The target is a winged helix-turn-helix domain-containing protein from Campylobacter concisus, possibly just one domain of it. Its site combines an N-terminal strand, the following helix and nearby loops.

Target sequence: MRKDDEVIYLGKKESQLLEILCKNSPHIVTYDEIDHRLYKNETLSQDRIRSLVREIRAKIPTICLKTVRGTGYKVE

Starting nanobody sequence: QVQLVETGGGLVQPGGSLRLSCAASGFTLNILLIGWARQVPGKGLEWVSYINSGGTIIYQDSVKGRFTISRDNAKSTVYLQMNSLKPEDTAVYYCATLGLDYPYYSAKYSWGQGTQVTVSS

In silico complex, binder last:
Amino acid sequence: MRKDDEVIYLGKKESQLLEILCKNSPHIVTYDEIDHRLYKNETLSQDRIRSLVREIRAKIPTICLKTVRGTGYKVE
Amino acid sequence: QVQLVETGGGLVQPGGSLRLSCAASGFTLNILLIGWARQVPGKGLEWVSYINSGGTIIYQDSVKGRFTISRDNAKSTVYLQMNSLKPEDTAVYYCATLGLDYPYYSAKYSWGQGTQVTVSS
């Protein structure tokens, strides 16, 4: 069996969110903290964050990205 | 760019121990995780254990309690202490990283060349 280097292309916000979650692992990063860091606390940012998380999970299935309902996200 | 060098493999009897080392060099990537995967004969490549950037450690169920991953950040080295080895642990063990590649907004896996571990009477 063979292994090759693998490159996974991310959007800017996807890369930023991933960095935040991994640096704070295993602690929860709240919706408000993500919103503040990525979107300057815009009121509609939760749908954008949810879409970013979906894309990260699809692109990097080896990363254990968990939803903490009502609170935020974490990488375990 | 990133280079990973594994050492510490060998032949050992069941119940024995080995300590694998992985020296990482030649990179400026933000490392998201680093750890060990293995190629078991007749099976595909499987993750054994890794440490994410926050320090959380994950183990495959079959090695929990027997293997211990650790790192020395000052030396850019990751270790896998393998105790109570079993014949089914026989594999080529690879060090691997996932890192962010900043001006391209991408994540990249990098793999070492591997070190053979054989557990046999």
């Amino acid at each position: 069996m063979r292994k090759d280097d693998e490159v996974i292309y991310l959007g800017k916000k996807e890369s930023q969110l991933l960095e935040i979650l991994c640096k704070n692992s295993p602690h929860i990063v709240t919706y408000d903290e993500i919103d503040h860091r990525l979107y300057k606390n815009e009121t509609l940012s939760q749908d954008r964050i949810r879409s970013l998380v979906r894309e990260i999970r699809a692109k990097i299935p080896t990363i254990c990205l968990k939803t903490v309902r009502g609170t935020g996200y974490k990488v375990e | 760019q990133v280079q990973l060098v594994e050492t510490g493999g060998g032949l050992v009897q069941p119940g024995g121990s080995l300590r694998l080392s992985c020296a990482a060099s030649g990179f400026t990537l933000n490392i998201l995780l680093i750890g060990w995967a293995r190629q078991v004969p007749g099976k595909g490549l499987e993750w054994v254990s890794y440490i994410n950037s926050g320090g959380t450690i994950i183990y495959q169920d079959s090695v929990k309690g027997r293997f211990t991953i650790s790192r020395d950040n000052a030396k850019s080295t990751v270790y896998l202490q393998m105790n109570s080895l079993k014949p089914e642990d026989t594999a080529v063990y690879y060090c691997a990283t996932l890192g962010l590649d900043y001006p391209y907004y991408s994540a990249k896996y990098s793999w070492g060349q591997g070190t053979q571990v054989t557990v046999s009477s």

Numbering is sequential along each chain, with no antibody scheme, and all mutations are in the binder. Structures and changes in binding are all predictions, not measurements.

## Step 1

What does T56S+S106I+Y109L do to the starting design?

The modelled interface improves greatly, making this the baseline. In CDR3, Leu109 keeps the backbone hydrogen bond to target Glu6 but drops tyrosine's contacts with Ile8 and Thr62. Ile106 still lies against target Tyr9, whose ring may suit a greasier neighbour. In CDR2, Ser56 loses a hydrogen bond to target Ser25. The pose also shifts, so credit is hard to assign.

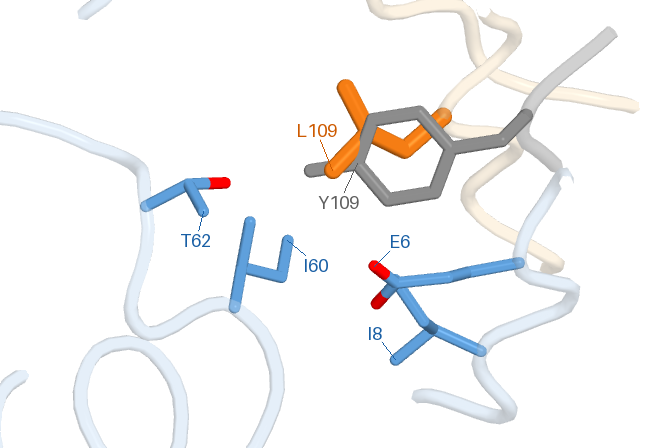
Y109L beside target Glu6, Ile8 and Thr62, with the old side chain gray, the new one orange and target residues blue. Throughout, dashed lines are the polar contacts of just the one model drawn; a bond that most other predictions lack is treated as absent in the text.

## Step 2

How does I58V+K108I fare?

Predicted binding is stronger, and both mutations are kept. The shorter Val58 in CDR2 stays against target Pro26 and trades Ser25 for Glu76, while binder position 108 still only grazes target Glu6. Framework Trp47 gains a hydrogen bond to the target's Thr62 backbone, suggesting a closer overall fit.

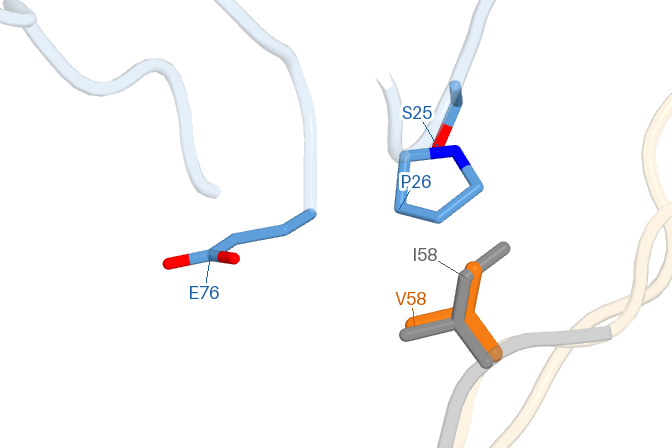
I58V beside target Ser25, Pro26 and Glu76.

## Step 3

What follows from V58F+L98V+I106E?

The modelled interface deteriorates sharply, and no reliable pose emerges. The replaced residues rested on target Pro26 and Glu76, Leu18, and Tyr9, respectively. Changing their size or adding charge may spoil that packing.

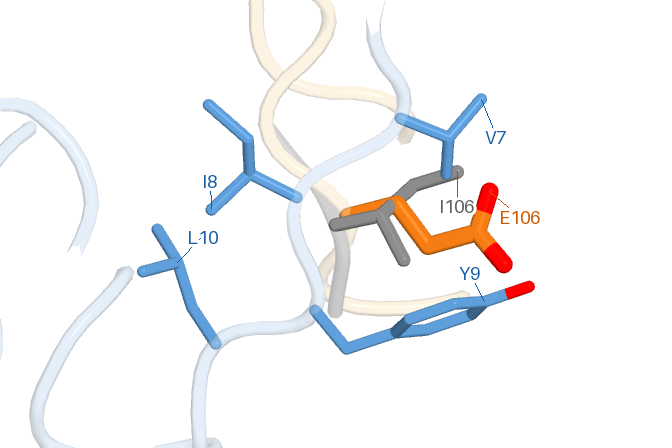
I106E beside target Val7, Ile8 and Tyr9.

## Step 4

How do the charges of L98K+L100K+S110D affect CDR3?

Predicted binding is much weaker, and the binder cannot be placed with confidence. Lys100 could in principle pair with target Glu19, but Lys98 replaces a leucine that lay against target Leu18, where burying a charge is probably costly.

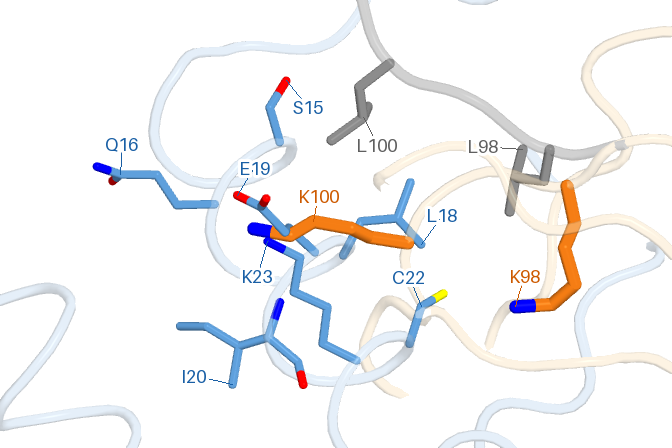
L98K+L100K laid onto the earlier pose, near target Ser15, Leu18 and Glu19.

## Step 5

What happens with N30K+S53W+Y102H?

The modelled interface deteriorates greatly. Binder Lys30 forms a salt bridge with target Glu19, His102 keeps a hydrogen bond to it, and Trp53 meets target Cys22 and Lys23. However, CDR3 loses packing against target Gly11, Ser15 and Leu18, which may outweigh those gains.

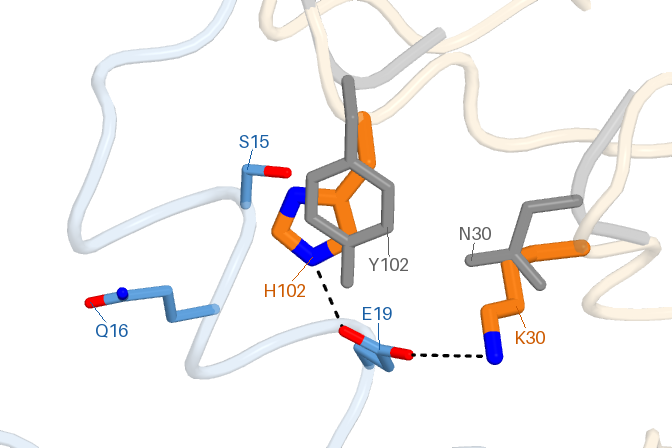
Y102H+N30K beside target Ser15, Gln16 and Glu19.

## Step 6

Where does N52S+I57L+P103R lead?

To stronger predicted binding and a new baseline. Ser52 gives up asparagine's hydrogen bonds to the target backbone, but binder Gly54 and Ser56 now bond to the backbone of target Lys23 and Ser25. A smaller residue may let CDR2 settle there. Leu57 and Arg103 make no lasting contact, though they could act indirectly.

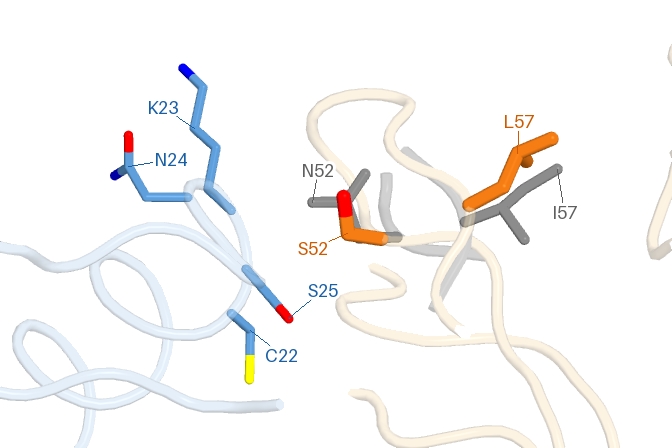
N52S+I57L near target Cys22, Lys23 and Ser25.

## Step 7

How does S52H+S53P+Y105H compare with the baseline?

Predicted binding is weaker. His52 hydrogen-bonds to the target's Thr62 backbone and His105 to target Ser15, but the pose shifts and CDR1 loses contacts with target Leu18 and Glu19. The new bonds apparently fail to repay that loss.

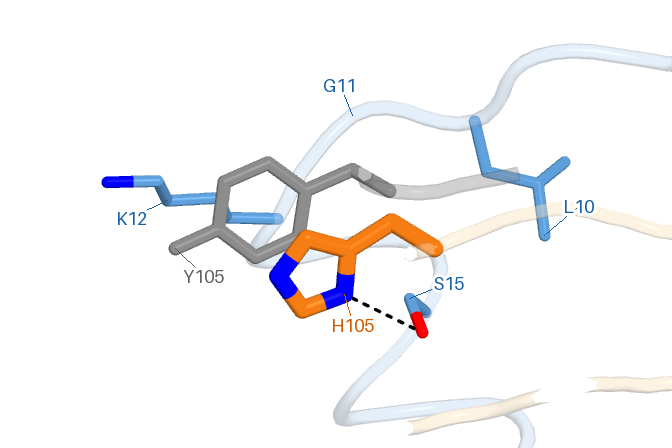
Y105H beside target Leu10, Lys12 and Ser15.

## Step 8

What is the effect of Y50T+L98Y+Y102V?

The modelled interface deteriorates. Removing the tyrosines at binder positions 50 and 102 removes hydrogen bonds to target Ser25 and Glu19. Tyr98, perhaps too large for leucine's place, leaves target Leu18 for Ile8 and Ile60.

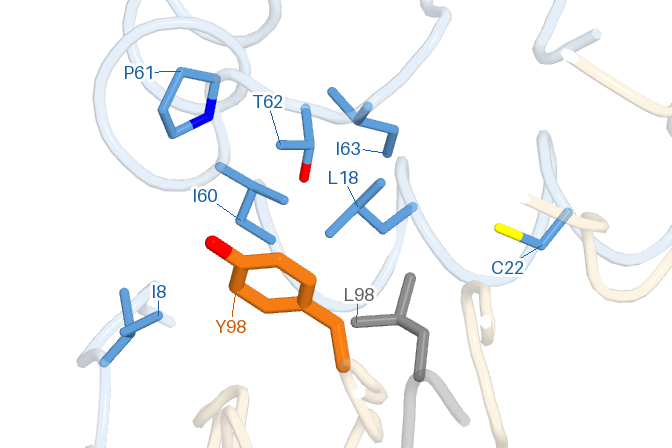
L98Y among target Ile8, Leu18 and Ile60.

## Step 9

What comes of Y105N+I106L+S110N in CDR3?

Predicted binding is essentially unchanged, so the baseline stays. Asn105 preserves the backbone bond to target Leu10 and the packing against Gly11 and Lys12, suggesting that a ring is dispensable. Leu106 loses target Ile8, while Asn110 gains a hydrogen bond to target Asp5.

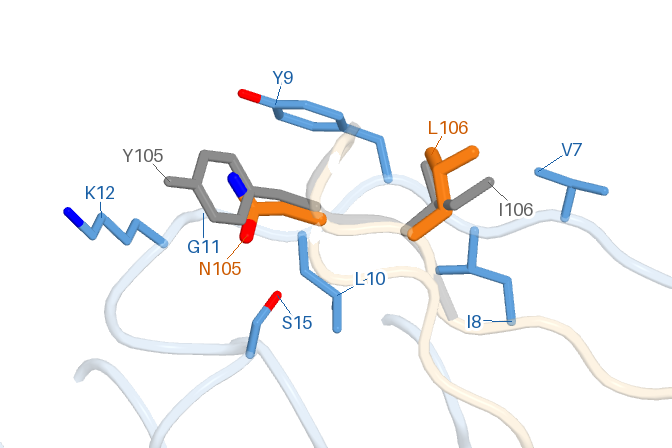
Y105N+I106L along target Val7 to Lys12.

## Step 10

How does the design respond to L32M+G54E+Y105F?

Its modelled interface deteriorates. Phe105 keeps tyrosine's contacts, but Met32 loses target Leu18 and Glu54 loses the backbone bond to target Lys23. Glycine's flexibility may be what permits that bond.

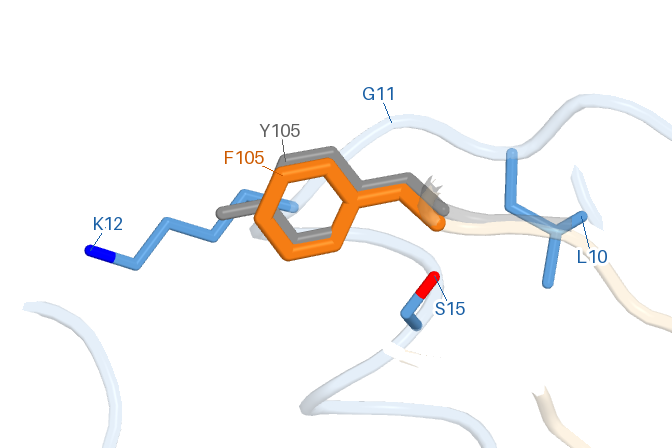
Y105F beside target Leu10, Gly11 and Lys12.

## Step 11

What do the aromatics of L32W+V58F+I108Y bring?

Far weaker predicted binding. Trp32 touches the same helix residues as leucine, yet binder Asn30 and Leu98 lose target Glu19 and Leu18, which suggests crowding. Phe58 loses target Pro26, while Tyr108 picks up target Val7.

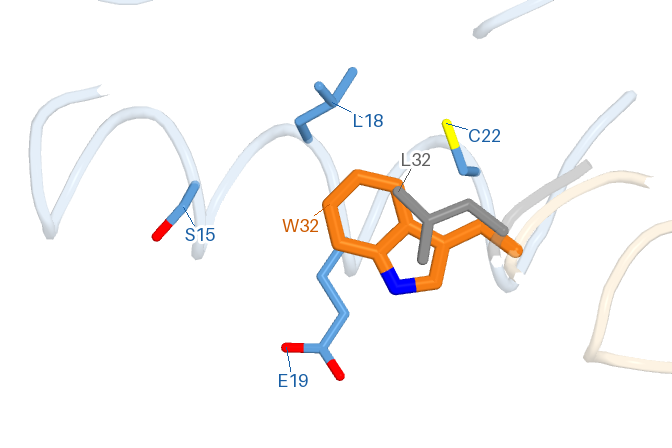
L32W against target Leu18, Glu19 and Cys22.

## Step 12

And the tyrosines of L33Y+S53Y+V58Y?

The modelled interface deteriorates severely. Tyr33 and Tyr58 leave their former partners for the region around target Cys64, and Tyr53 finds no stable contact. Binder Asn30 and Leu32 lose helix contacts, perhaps displaced by the added bulk.

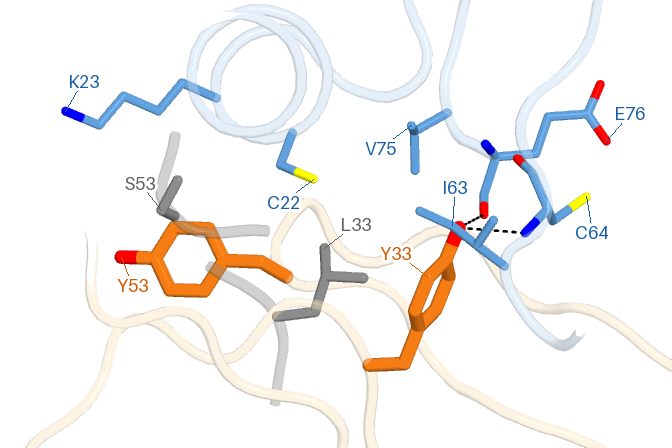
L33Y+S53Y near target Cys22, Lys23, Ile63 and Cys64.

## Step 13

Which way does S52N+L100I+I108R move the prediction?

Toward weaker predicted binding. The restored Asn52 bonds to the backbone of target Lys23 and Ser25, while binder Gly54 and Ser56 lose their bonds, as though the arrangements compete. Ile100 touches more of the helix, but binder Asn30 loses target Glu19. Arg108 only brushes the strand.

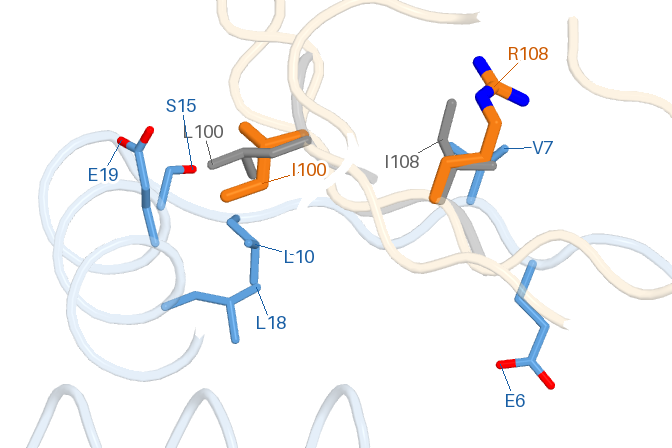
L100I+I108R near target Glu6, Val7, Ser15 and Glu19.

## Step 14

What results from V58L+Y102F+L109Y?

The modelled interface deteriorates. Tyr109 regains its hydrogen bond to target Thr62, but Phe102 lacks the hydroxyl to bond with target Glu19, and Leu58 loses target Pro26. Lost bonds from binder Tyr50 and Gly54 may add to the cost.

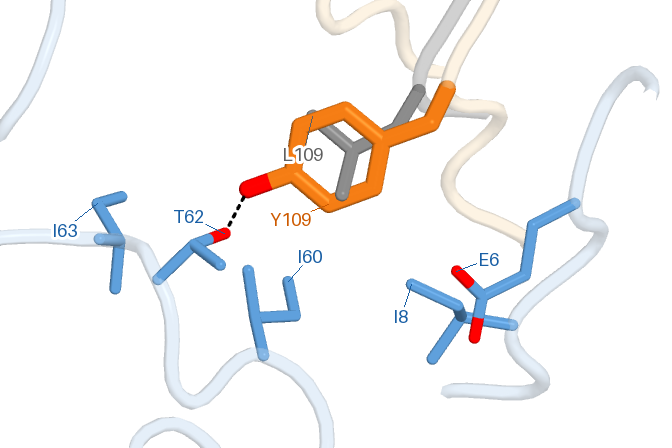
L109Y beside target Glu6, Ile8 and Thr62.

## Step 15

How does Y50F+L109F+S110Y turn out?

Predicted binding is far weaker. Without its hydroxyl, Phe50 no longer holds target Ser25 or Glu76, and binder Gly54 loses its backbone bond. Phe109 stays bonded to target Glu6 but packs only against Ile8, and Tyr110 hardly reaches target Asp5. The CDR2 losses are a plausible cause, though not an isolated one.

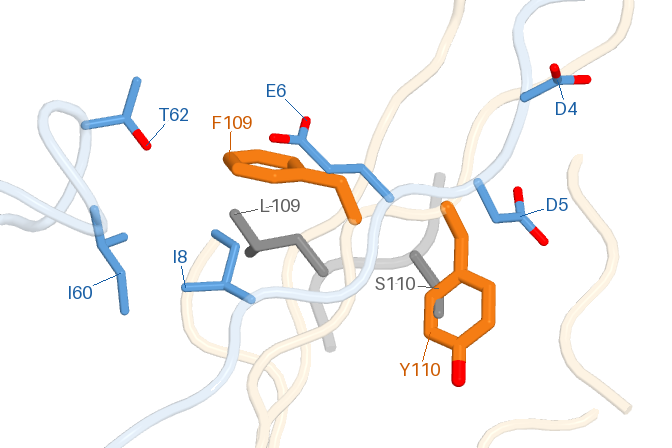
L109F+S110Y beside target Asp5, Glu6 and Ile8.

## Step 16

What changes with L100I+Y105D+S110G?

The modelled interface deteriorates greatly. Asp105 keeps the backbone bond to target Leu10 but stops packing against Gly11 and Lys12, and Ile100 merely skims the helix. Gly110 remains peripheral but may loosen CDR3. Backbone pairing alone seems insufficient.

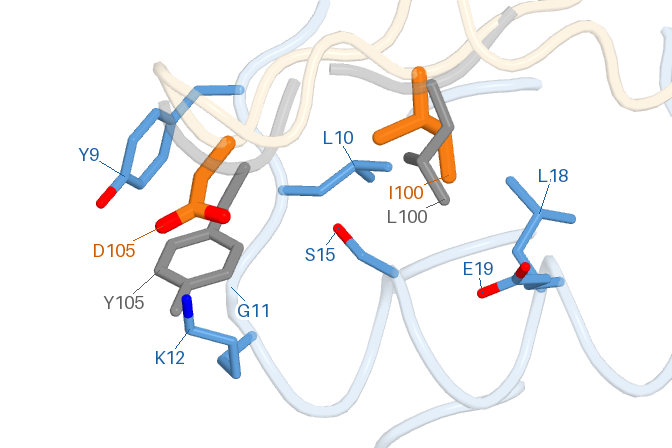
Y105D+L100I near target Leu10, Lys12, Ser15 and Leu18.

## Step 17

What does S53I+L98F+Y105F produce?

Much weaker predicted binding, with no dependable pose to explain it. Ser53 sat at the edge of target Cys22 and Lys23, and Leu98 against target Leu18, so larger side chains may not fit there.

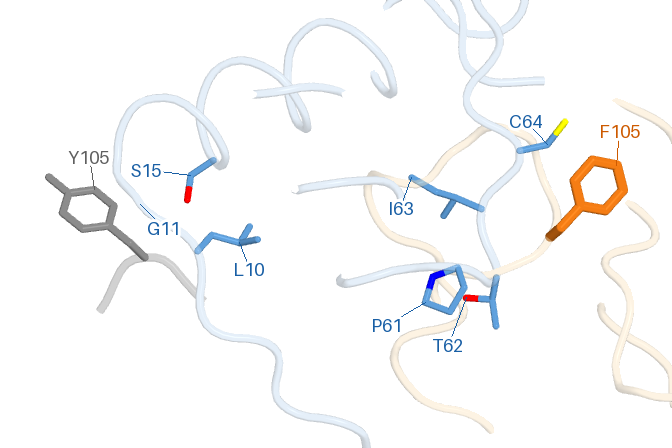
Y105F laid onto the earlier pose, with target Leu10, Gly11, Ser15 and Thr62.

## What this target wants

The best design is the baseline from step 6, carrying N52S+T56S+I57L+I58V+P103R+S106I+K108I+Y109L. Its interface is confidently modelled, and its predicted binding is far stronger than at the start.

Final sequence: QVQLVETGGGLVQPGGSLRLSCAASGFTLNILLIGWARQVPGKGLEWVSYISSGGSLVYQDSVKGRFTISRDNAKSTVYLQMNSLKPEDTAVYYCATLGLDYRYYIAILSWGQGTQVTVSS

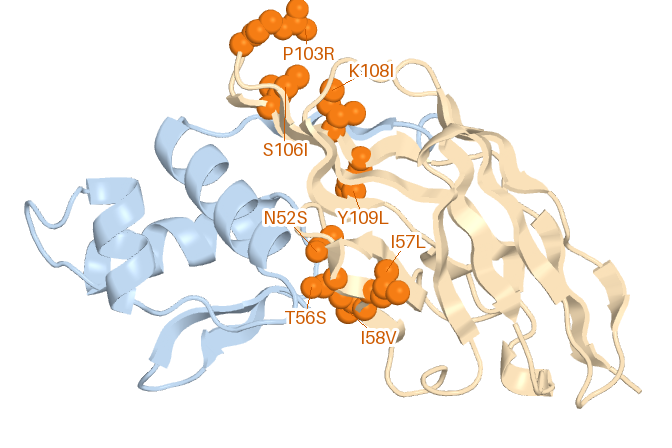
The final complex, with the target pale blue, the binder pale orange and changed side chains as orange spheres.

Because mutations come in groups, preferences at single positions are inferences. Along the target's strand, the predictions favor backbone pairing of binder Tyr105, Ala107 and Leu109 with target Leu10, Ile8 and Glu6, supported by aliphatic side chains at 106 and 109. Asparagine also appears tolerated at 105.

Against the helix, they favor leucines at binder positions 32, 33, 98 and 100, with Asn30 and Tyr102 hydrogen-bonding to target Glu19. Around target Lys23 to Pro26, they favor a compact CDR2, with Ser52, Ser53, Gly54, Ser56 and Val58 alongside the hydroxyl of Tyr50.

The predictions disfavor combinations that add bulk at binder positions 32, 33, 53 or 58, replace Leu98, put charge at 100, 105 or 106, or remove the hydroxyls of Tyr50 and Tyr102. New contacts do not appear to pay when they displace the existing hold on the helix and its adjoining loop.